# Substitutions in a minibinder against a Caballeronia DUF4142 protein

The target is a DUF4142 domain-containing protein from Caballeronia.

Target sequence: MSAPVAQAQGEKLSPIDQQFLQDAGQAGATELAASKLALTHASDRQVREFAQRMIVDHTKLARNLDVLAKRHGITAPPAADSSLIGSLQNLQGAEFDKAYIEKVAVDGHQKAVTLFRNESERGNDTALKAAAAKALPVIGHHYEIAQQLAKARAAS

Starting binder sequence: SMRDIIEEMKSFRGFIAELGEGVGDNPELSRDAEKLYRDAEAFIRKLKVAPPSARAESLKEKEAFVLKFEAFLRKEAAQ

Predicted starting complex, target first:
Amino acid sequence: MSAPVAQAQGEKLSPIDQQFLQDAGQAGATELAASKLALTHASDRQVREFAQRMIVDHTKLARNLDVLAKRHGITAPPAADSSLIGSLQNLQGAEFDKAYIEKVAVDGHQKAVTLFRNESERGNDTALKAAAAKALPVIGHHYEIAQQLAKARAAS
Amino acid sequence: SMRDIIEEMKSFRGFIAELGEGVGDNPELSRDAEKLYRDAEAFIRKLKVAPPSARAESLKEKEAFVLKFEAFLRKEAAQ
Repeated sequence: MSAPVAQAQGEKLSPIDQQFLQDAGQAGATELAASKLALTHASDRQVREFAQRMIVDHTKLARNLDVLAKRHGITAPPAADSSLIGSLQNLQGAEFDKAYIEKVAVDGHQKAVTLFRNESERGNDTALKAAAAKALPVIGHHYEIAQQLAKARAAS
Repeated sequence: SMRDIIEEMKSFRGFIAELGEGVGDNPELSRDAEKLYRDAEAFIRKLKVAPPSARAESLKEKEAFVLKFEAFLRKEAAQ
């Protein structure tokens, strides 16, 4: 009994799976890059604390997705949204806090919930669907915190 | 302010403890997390007694710590 060398790579990626890996990879890289900027650019302590959580959680998620991507021969590291990151690099203090909360924390996670839900429900690759489903509660919690940050800032 | 740096370092310490629990099956990463935790604790103690004039140097030390933390995260992600 012989097994093909590629048998360990699992199912073929559907167009939904491929788009998910591309979009999830960019979203995660963007979250990481933006959150690293927040450690030095943000003035709000709660924003910096949120960013620390993002670095921890999204590093783990990126590792999990990278392992799955590599099983399908996708080895290029994902790239962050360079336009968004460039705009954040030019901001400091309250201006940074506002842009980060709105564009990265709230908008970014709202899109991530949709993206991961779509993969979990409509994807083809069993491992990717399971990873997306497992990540959804974490991403949902991030979105909840992001909305709380946005509300706290608006009230002040 | 020195208070802001202290609070940020306390937050880092908490996240390092959490990460240390998650890498318990990897001895090298566990040891690295423990060292980072102790480094954060030592830095917090130093900050609590530092005069206001030490703020600029304290910010530089925080930046150096962040680089070590990022290096640990990258190493952990490669596992």

Every structure described here, like every gain, loss or tie, is computed rather than measured.

## Binder helices 1 and 3 and the C-terminus

The first step is F12Y, which adds a hydroxyl to an aromatic ring on binder helix 1. The starting design, our baseline, cannot be placed reliably on the target, so its contacts are unknown. With F12Y in place, the target is predicted to be engaged less well. The variant's placement is also uncertain, leaving the loss unexplained, and F12 stays.

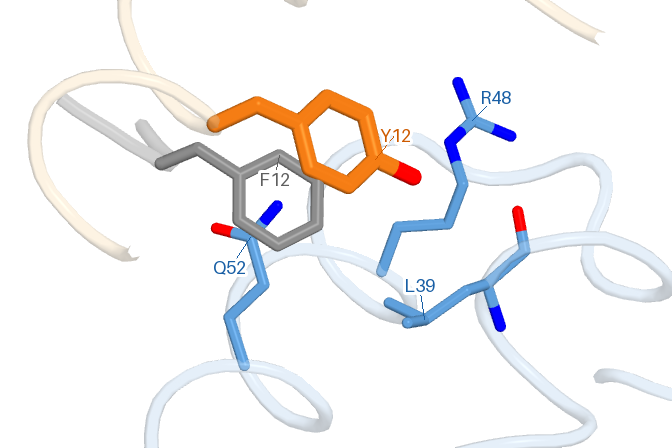
F12Y near target L39, R48 and Q52, with the old side chain in gray, the new one in orange and target residues in blue. Only one of the repeated predictions is pictured each time, with dashes for its possible hydrogen bonds; the text follows the consensus of the predictions, so the two can differ.

A78W replaces a small side chain on helix 3 with a bulky ring. For this variant, we'd expect binding on par with the baseline's. No dependable docking emerges, and the substitution is not kept.

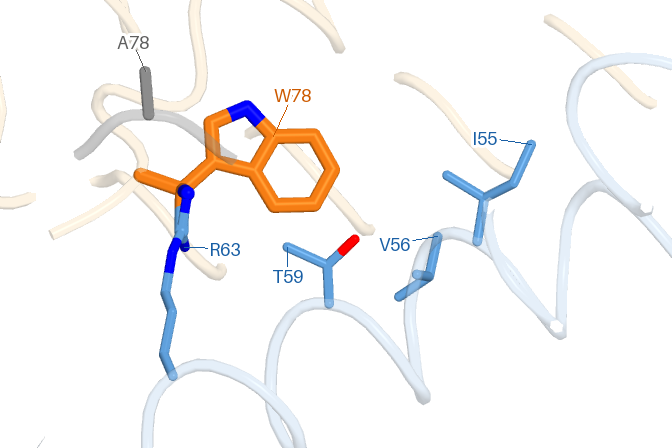
A78W near target I55, V56, T59 and R63, with the old binder overlaid on the new pose.

E7M trades an acid on helix 1 for a flexible, nonpolar side chain. The prediction reads as a probably neutral change. How the two proteins meet remains unclear, and E7 stays.

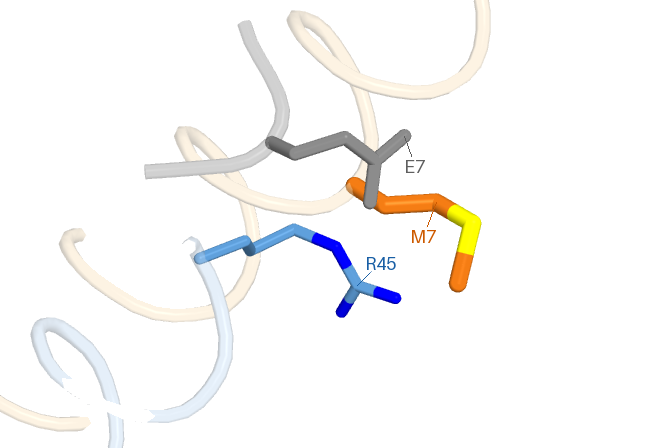
E7M shown with target R45.

Next door, E8N turns another acid into a shorter, neutral amide. This is likely a setback. Without a trustworthy pose, no contact can account for it, and the baseline keeps E8.

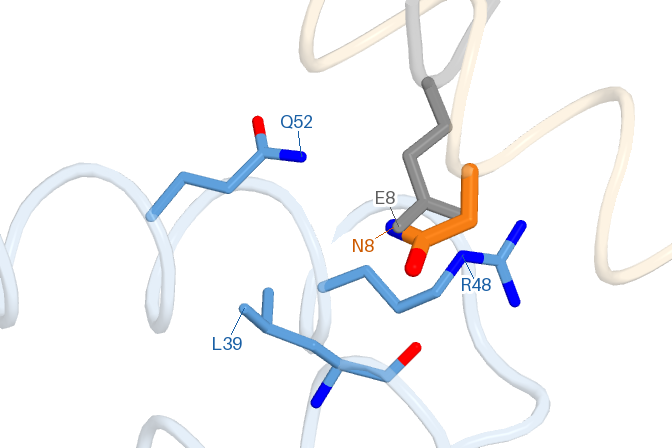
E8N shown with target L39, R48 and Q52.

Q79D puts an acidic side chain at the binder's C-terminus. Our model suggests that this has little effect on recognition of the target. The binding mode is still unresolved, and Q79 is retained.

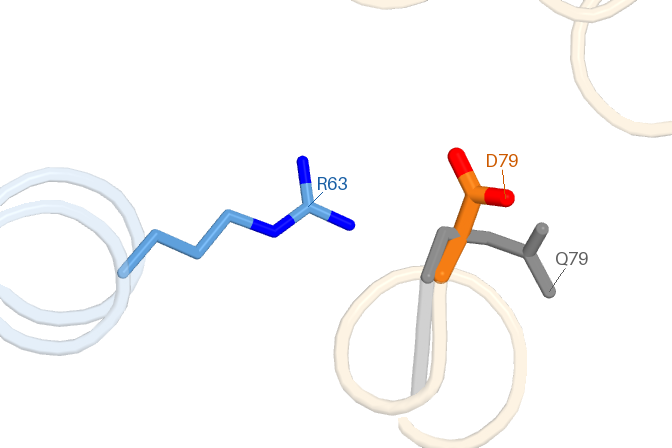
Q79D near target R63, with the old binder overlaid on the new pose.

## The middle of helix 3

E70W exchanges a glutamate, whose partners are unknown, for the largest aromatic side chain. Next to the baseline, this variant is predicted to bind worse. Its position on the target is too uncertain to suggest why, and it is set aside.

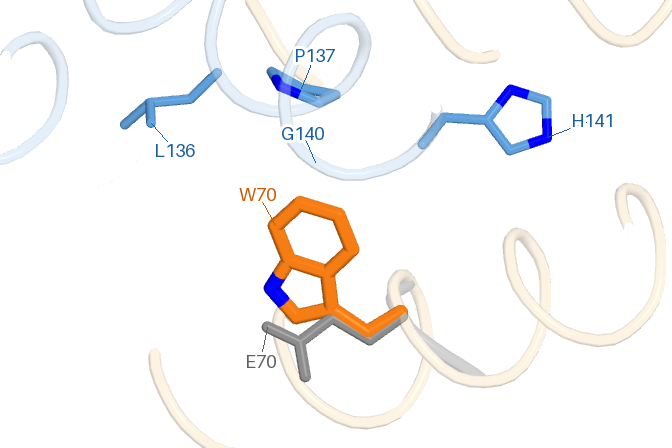
E70W near target L136, P137, G140 and H141, with the old binder overlaid on the new pose.

E70I replaces the same glutamate with a branched aliphatic residue. With E70I in place, modelled engagement of the target is far better than the baseline's. The complex now has a credible pose, in which I70 rests against the target's L39. A compact hydrocarbon probably suits that leucine better than either a charge or a bulky ring. E70I joins the baseline.

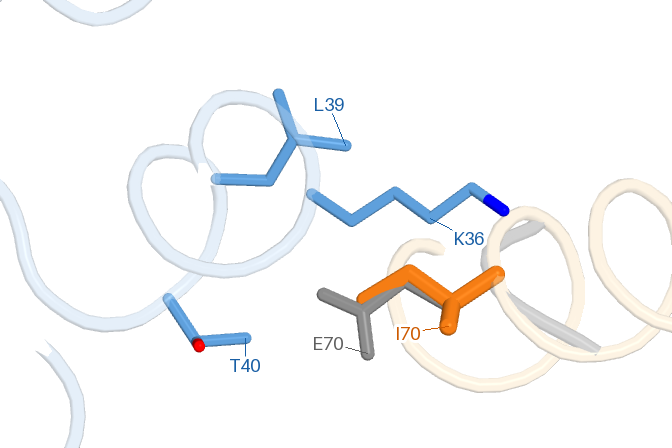
E70I near target K36, L39 and T40, with the old binder overlaid on the new pose.

One turn along, R74D reverses the charge of a residue that has no lasting contact with the target. We'd expect this variant to bind more strongly than the baseline. D74 forms a salt bridge with the target's K36, so the gain plausibly comes from offering that lysine an opposite charge. R74D is carried forward alongside E70I.

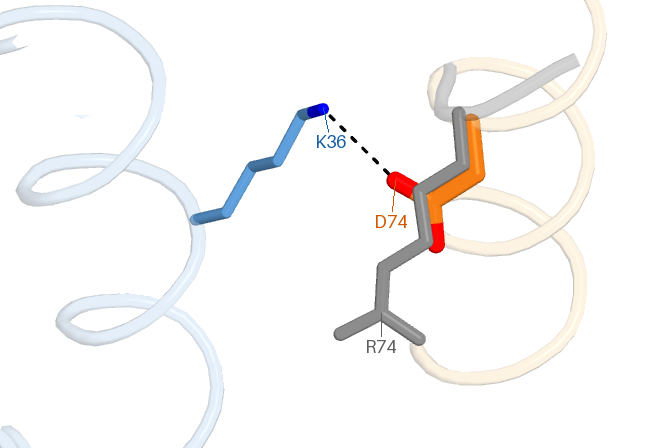
R74D shown with target K36.

## The middle of helix 1

F12V removes a ring that, in the present baseline, lies against the target's L39 and Q52. The computed verdict is probably a much worse binder. V12 only grazes Q52 and no longer reaches L39, which suggests that valine is too short to fill the space the ring occupies. F12 stays.

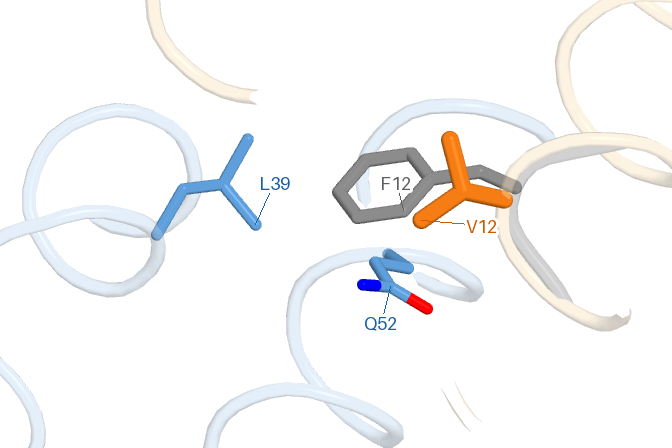
F12V shown with target L39 and Q52.

S11T adds a methyl group to a serine in light contact with the target's E49 and Q52. It is likely a wash. T11 fits against Q52, while binder E18 loses both its salt bridge to target R53 and its unfavorable closeness to target D57. These shifts may offset one another, and the baseline keeps S11.

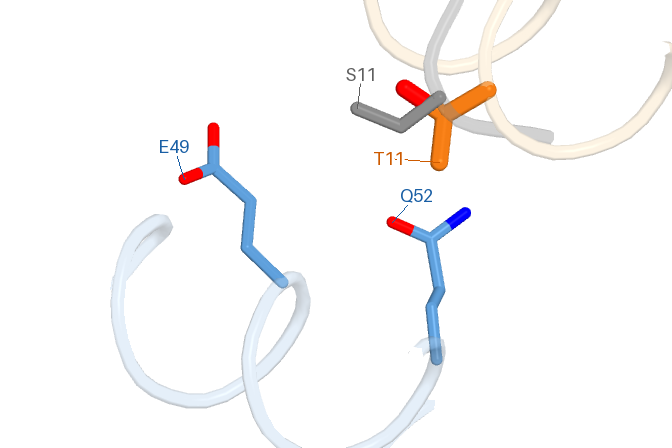
S11T shown with target E49 and Q52.

## Charged positions around the interface

D74S puts a small, neutral residue in place of the aspartate paired with the target's K36. Our model suggests that this hinders recognition. S74 merely brushes the lysine, and the missing salt bridge is the likely cost. D74 remains.

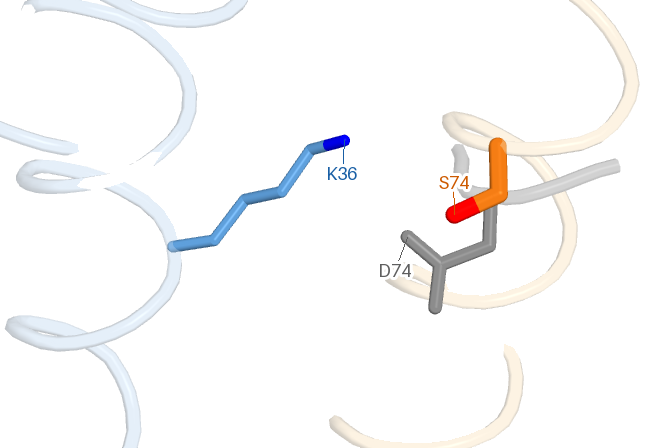
D74S shown with target K36.

E18Y alters a helix 1 glutamate that forms salt bridges with the target's R53 and K60, leans on its V56 and sits near its like-charged D57. Compared with the baseline, the variant is expected to bind worse. Y18 retains only packing against K60. Losing the ion pairs and the V56 contact apparently outweighs any relief from repulsion, so E18 stays.

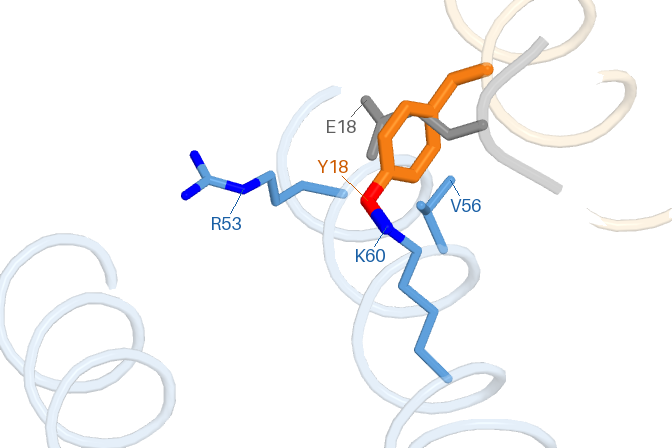
E18Y shown with target R53, V56 and K60.

K62W replaces a helix 3 lysine lying close to another positive charge, the target's R48. With K62W in place, predicted engagement is poorer than the baseline's. W62 escapes the repulsion but finds no stable partner on the target. The contacts do not explain the loss, and K62 is retained.

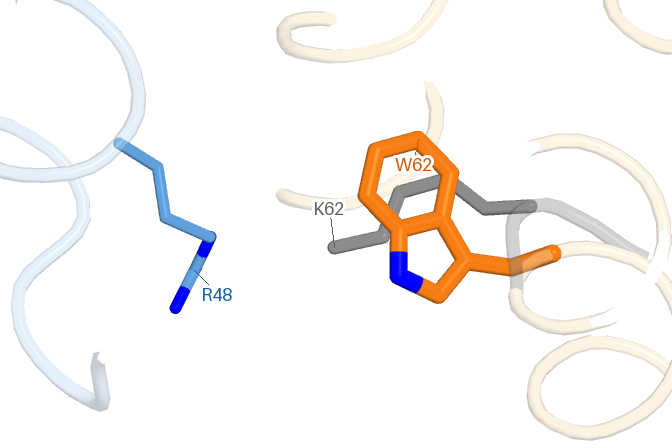
K62W shown with target R48.

D74Y swaps the acid that bridges to the target's K36 for an aromatic ring. Here we'd expect weaker binding than the baseline's. Y74 lies against the lysine, but packing seems a poor exchange for a salt bridge. Arginine, serine and tyrosine all trail aspartate, pointing to negative charge as the useful feature, and D74 stays.

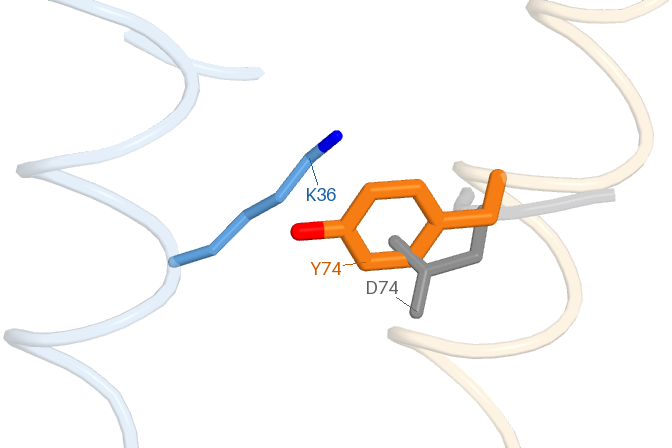
D74Y shown with target K36.

E7Y changes a glutamate that only skims the target's R45. The estimate is probably a neutral change. Y7 makes no persistent contact, and since methionine is also neutral in the starting design, this position appears to contribute little. E7 is kept.

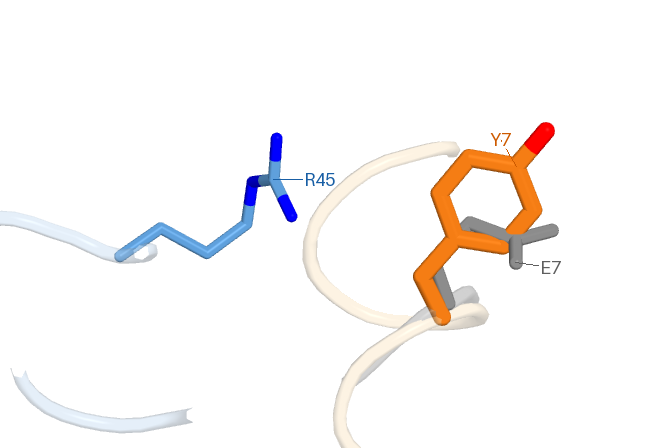
E7Y shown with target R45.

## Helix 1 near the loop

G22I gives a side chain to a glycine whose backbone forms a hydrogen bond with the target's R63. It is likely a large improvement. In place of that bond, I22 nestles against target K60, while binder D25 gains a salt bridge with R63 and binder E18 loses its bridge to K60. The new packing and ion pair probably outweigh the losses, and replacing a flexible glycine may also steady the helix. G22I enters the baseline.

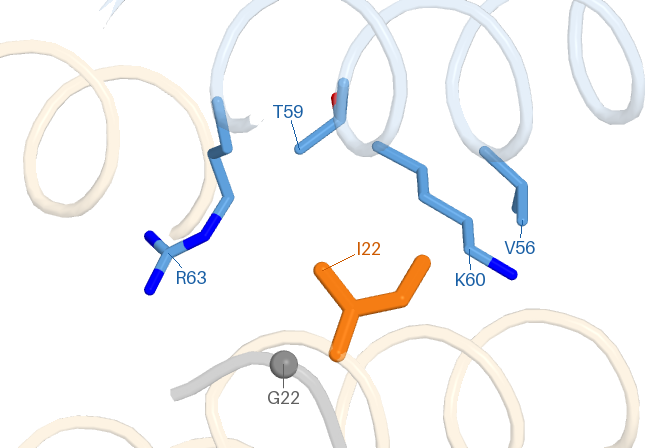
G22I shown with target V56, T59, K60 and R63.

## The patch around target L39

F12Y is now tried on this baseline, where F12 contacts the target's L39 and Q52. Our model suggests that recognition is essentially unaffected. Y12 keeps Q52 but gives up L39, so a large ring against Q52 may be what valine lacks. F12 stays. The same substitution is unfavorable in the starting design, a reminder that an outcome can depend on the rest of the sequence.

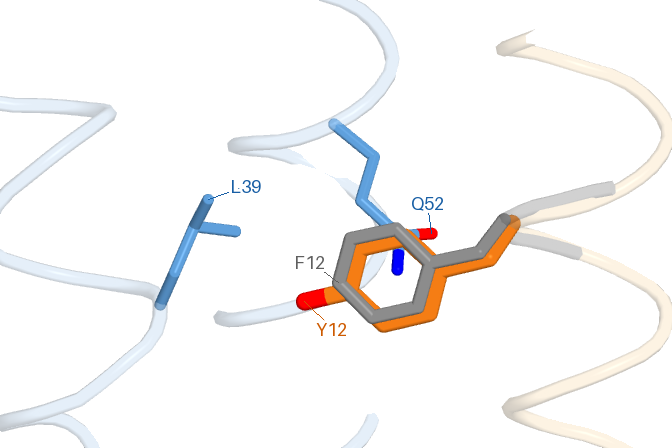
F12Y shown with target L39 and Q52.

I70Y enlarges the residue that rests on the target's L39. Next to the baseline, this variant is predicted to bind worse. Yet Y70 touches target K36, L39 and T40, and forms hydrogen bonds to T40 and the backbone of K36. These added contacts do not explain the decline, though the earlier tryptophan result also hints that large rings fit poorly here. I70 is retained.

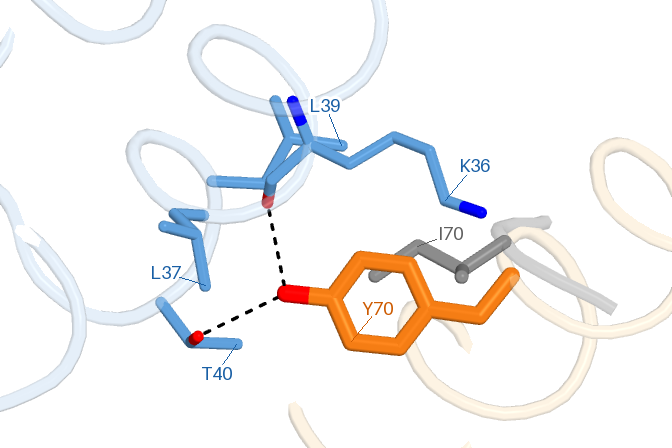
I70Y shown with target K36, L37, L39 and T40.

## The interface as a whole

The best design of the series carries G22I, E70I and R74D. Its interface is modelled with confidence, and it is predicted to bind far better than the starting design.

Final binder sequence: SMRDIIEEMKSFRGFIAELGEIVGDNPELSRDAEKLYRDAEAFIRKLKVAPPSARAESLKEKEAFVLKFIAFLDKEAAQ

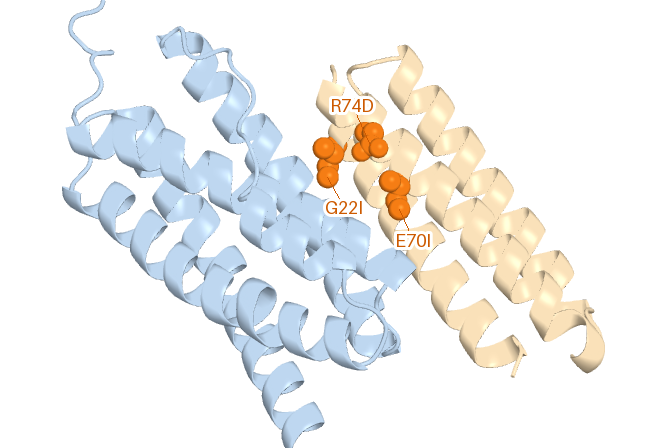
The whole final complex, with the target in pale blue, the binder in pale orange and the side chains that differ from the start as orange spheres.

The predictions favor a binder that meets this helical site with a nonpolar center. From binder helix 3, V66, F69 and I70 gather around target L39, while F69 and L73 cover target I55. From helix 1, F12 meets target L39 and Q52, S11 forms a hydrogen bond to that glutamine, and F15 and L19 share target V56. Among the residues tried, the preferences are isoleucine at binder positions 22 and 70 and an aromatic ring at 12.

Around that center, they favor acids facing the target's basic residues: binder E8 with target R48, E18 with R53, D74 with K36, and both D25 and E76 with R63. Binder positions 7 and 11 appear tolerant of the changes tested.

They argue against shrinking binder F12 to valine, placing glutamate or a large ring at 70, leaving glycine at 22, introducing tryptophan at 62, or giving up the acids at 8, 18 and 74.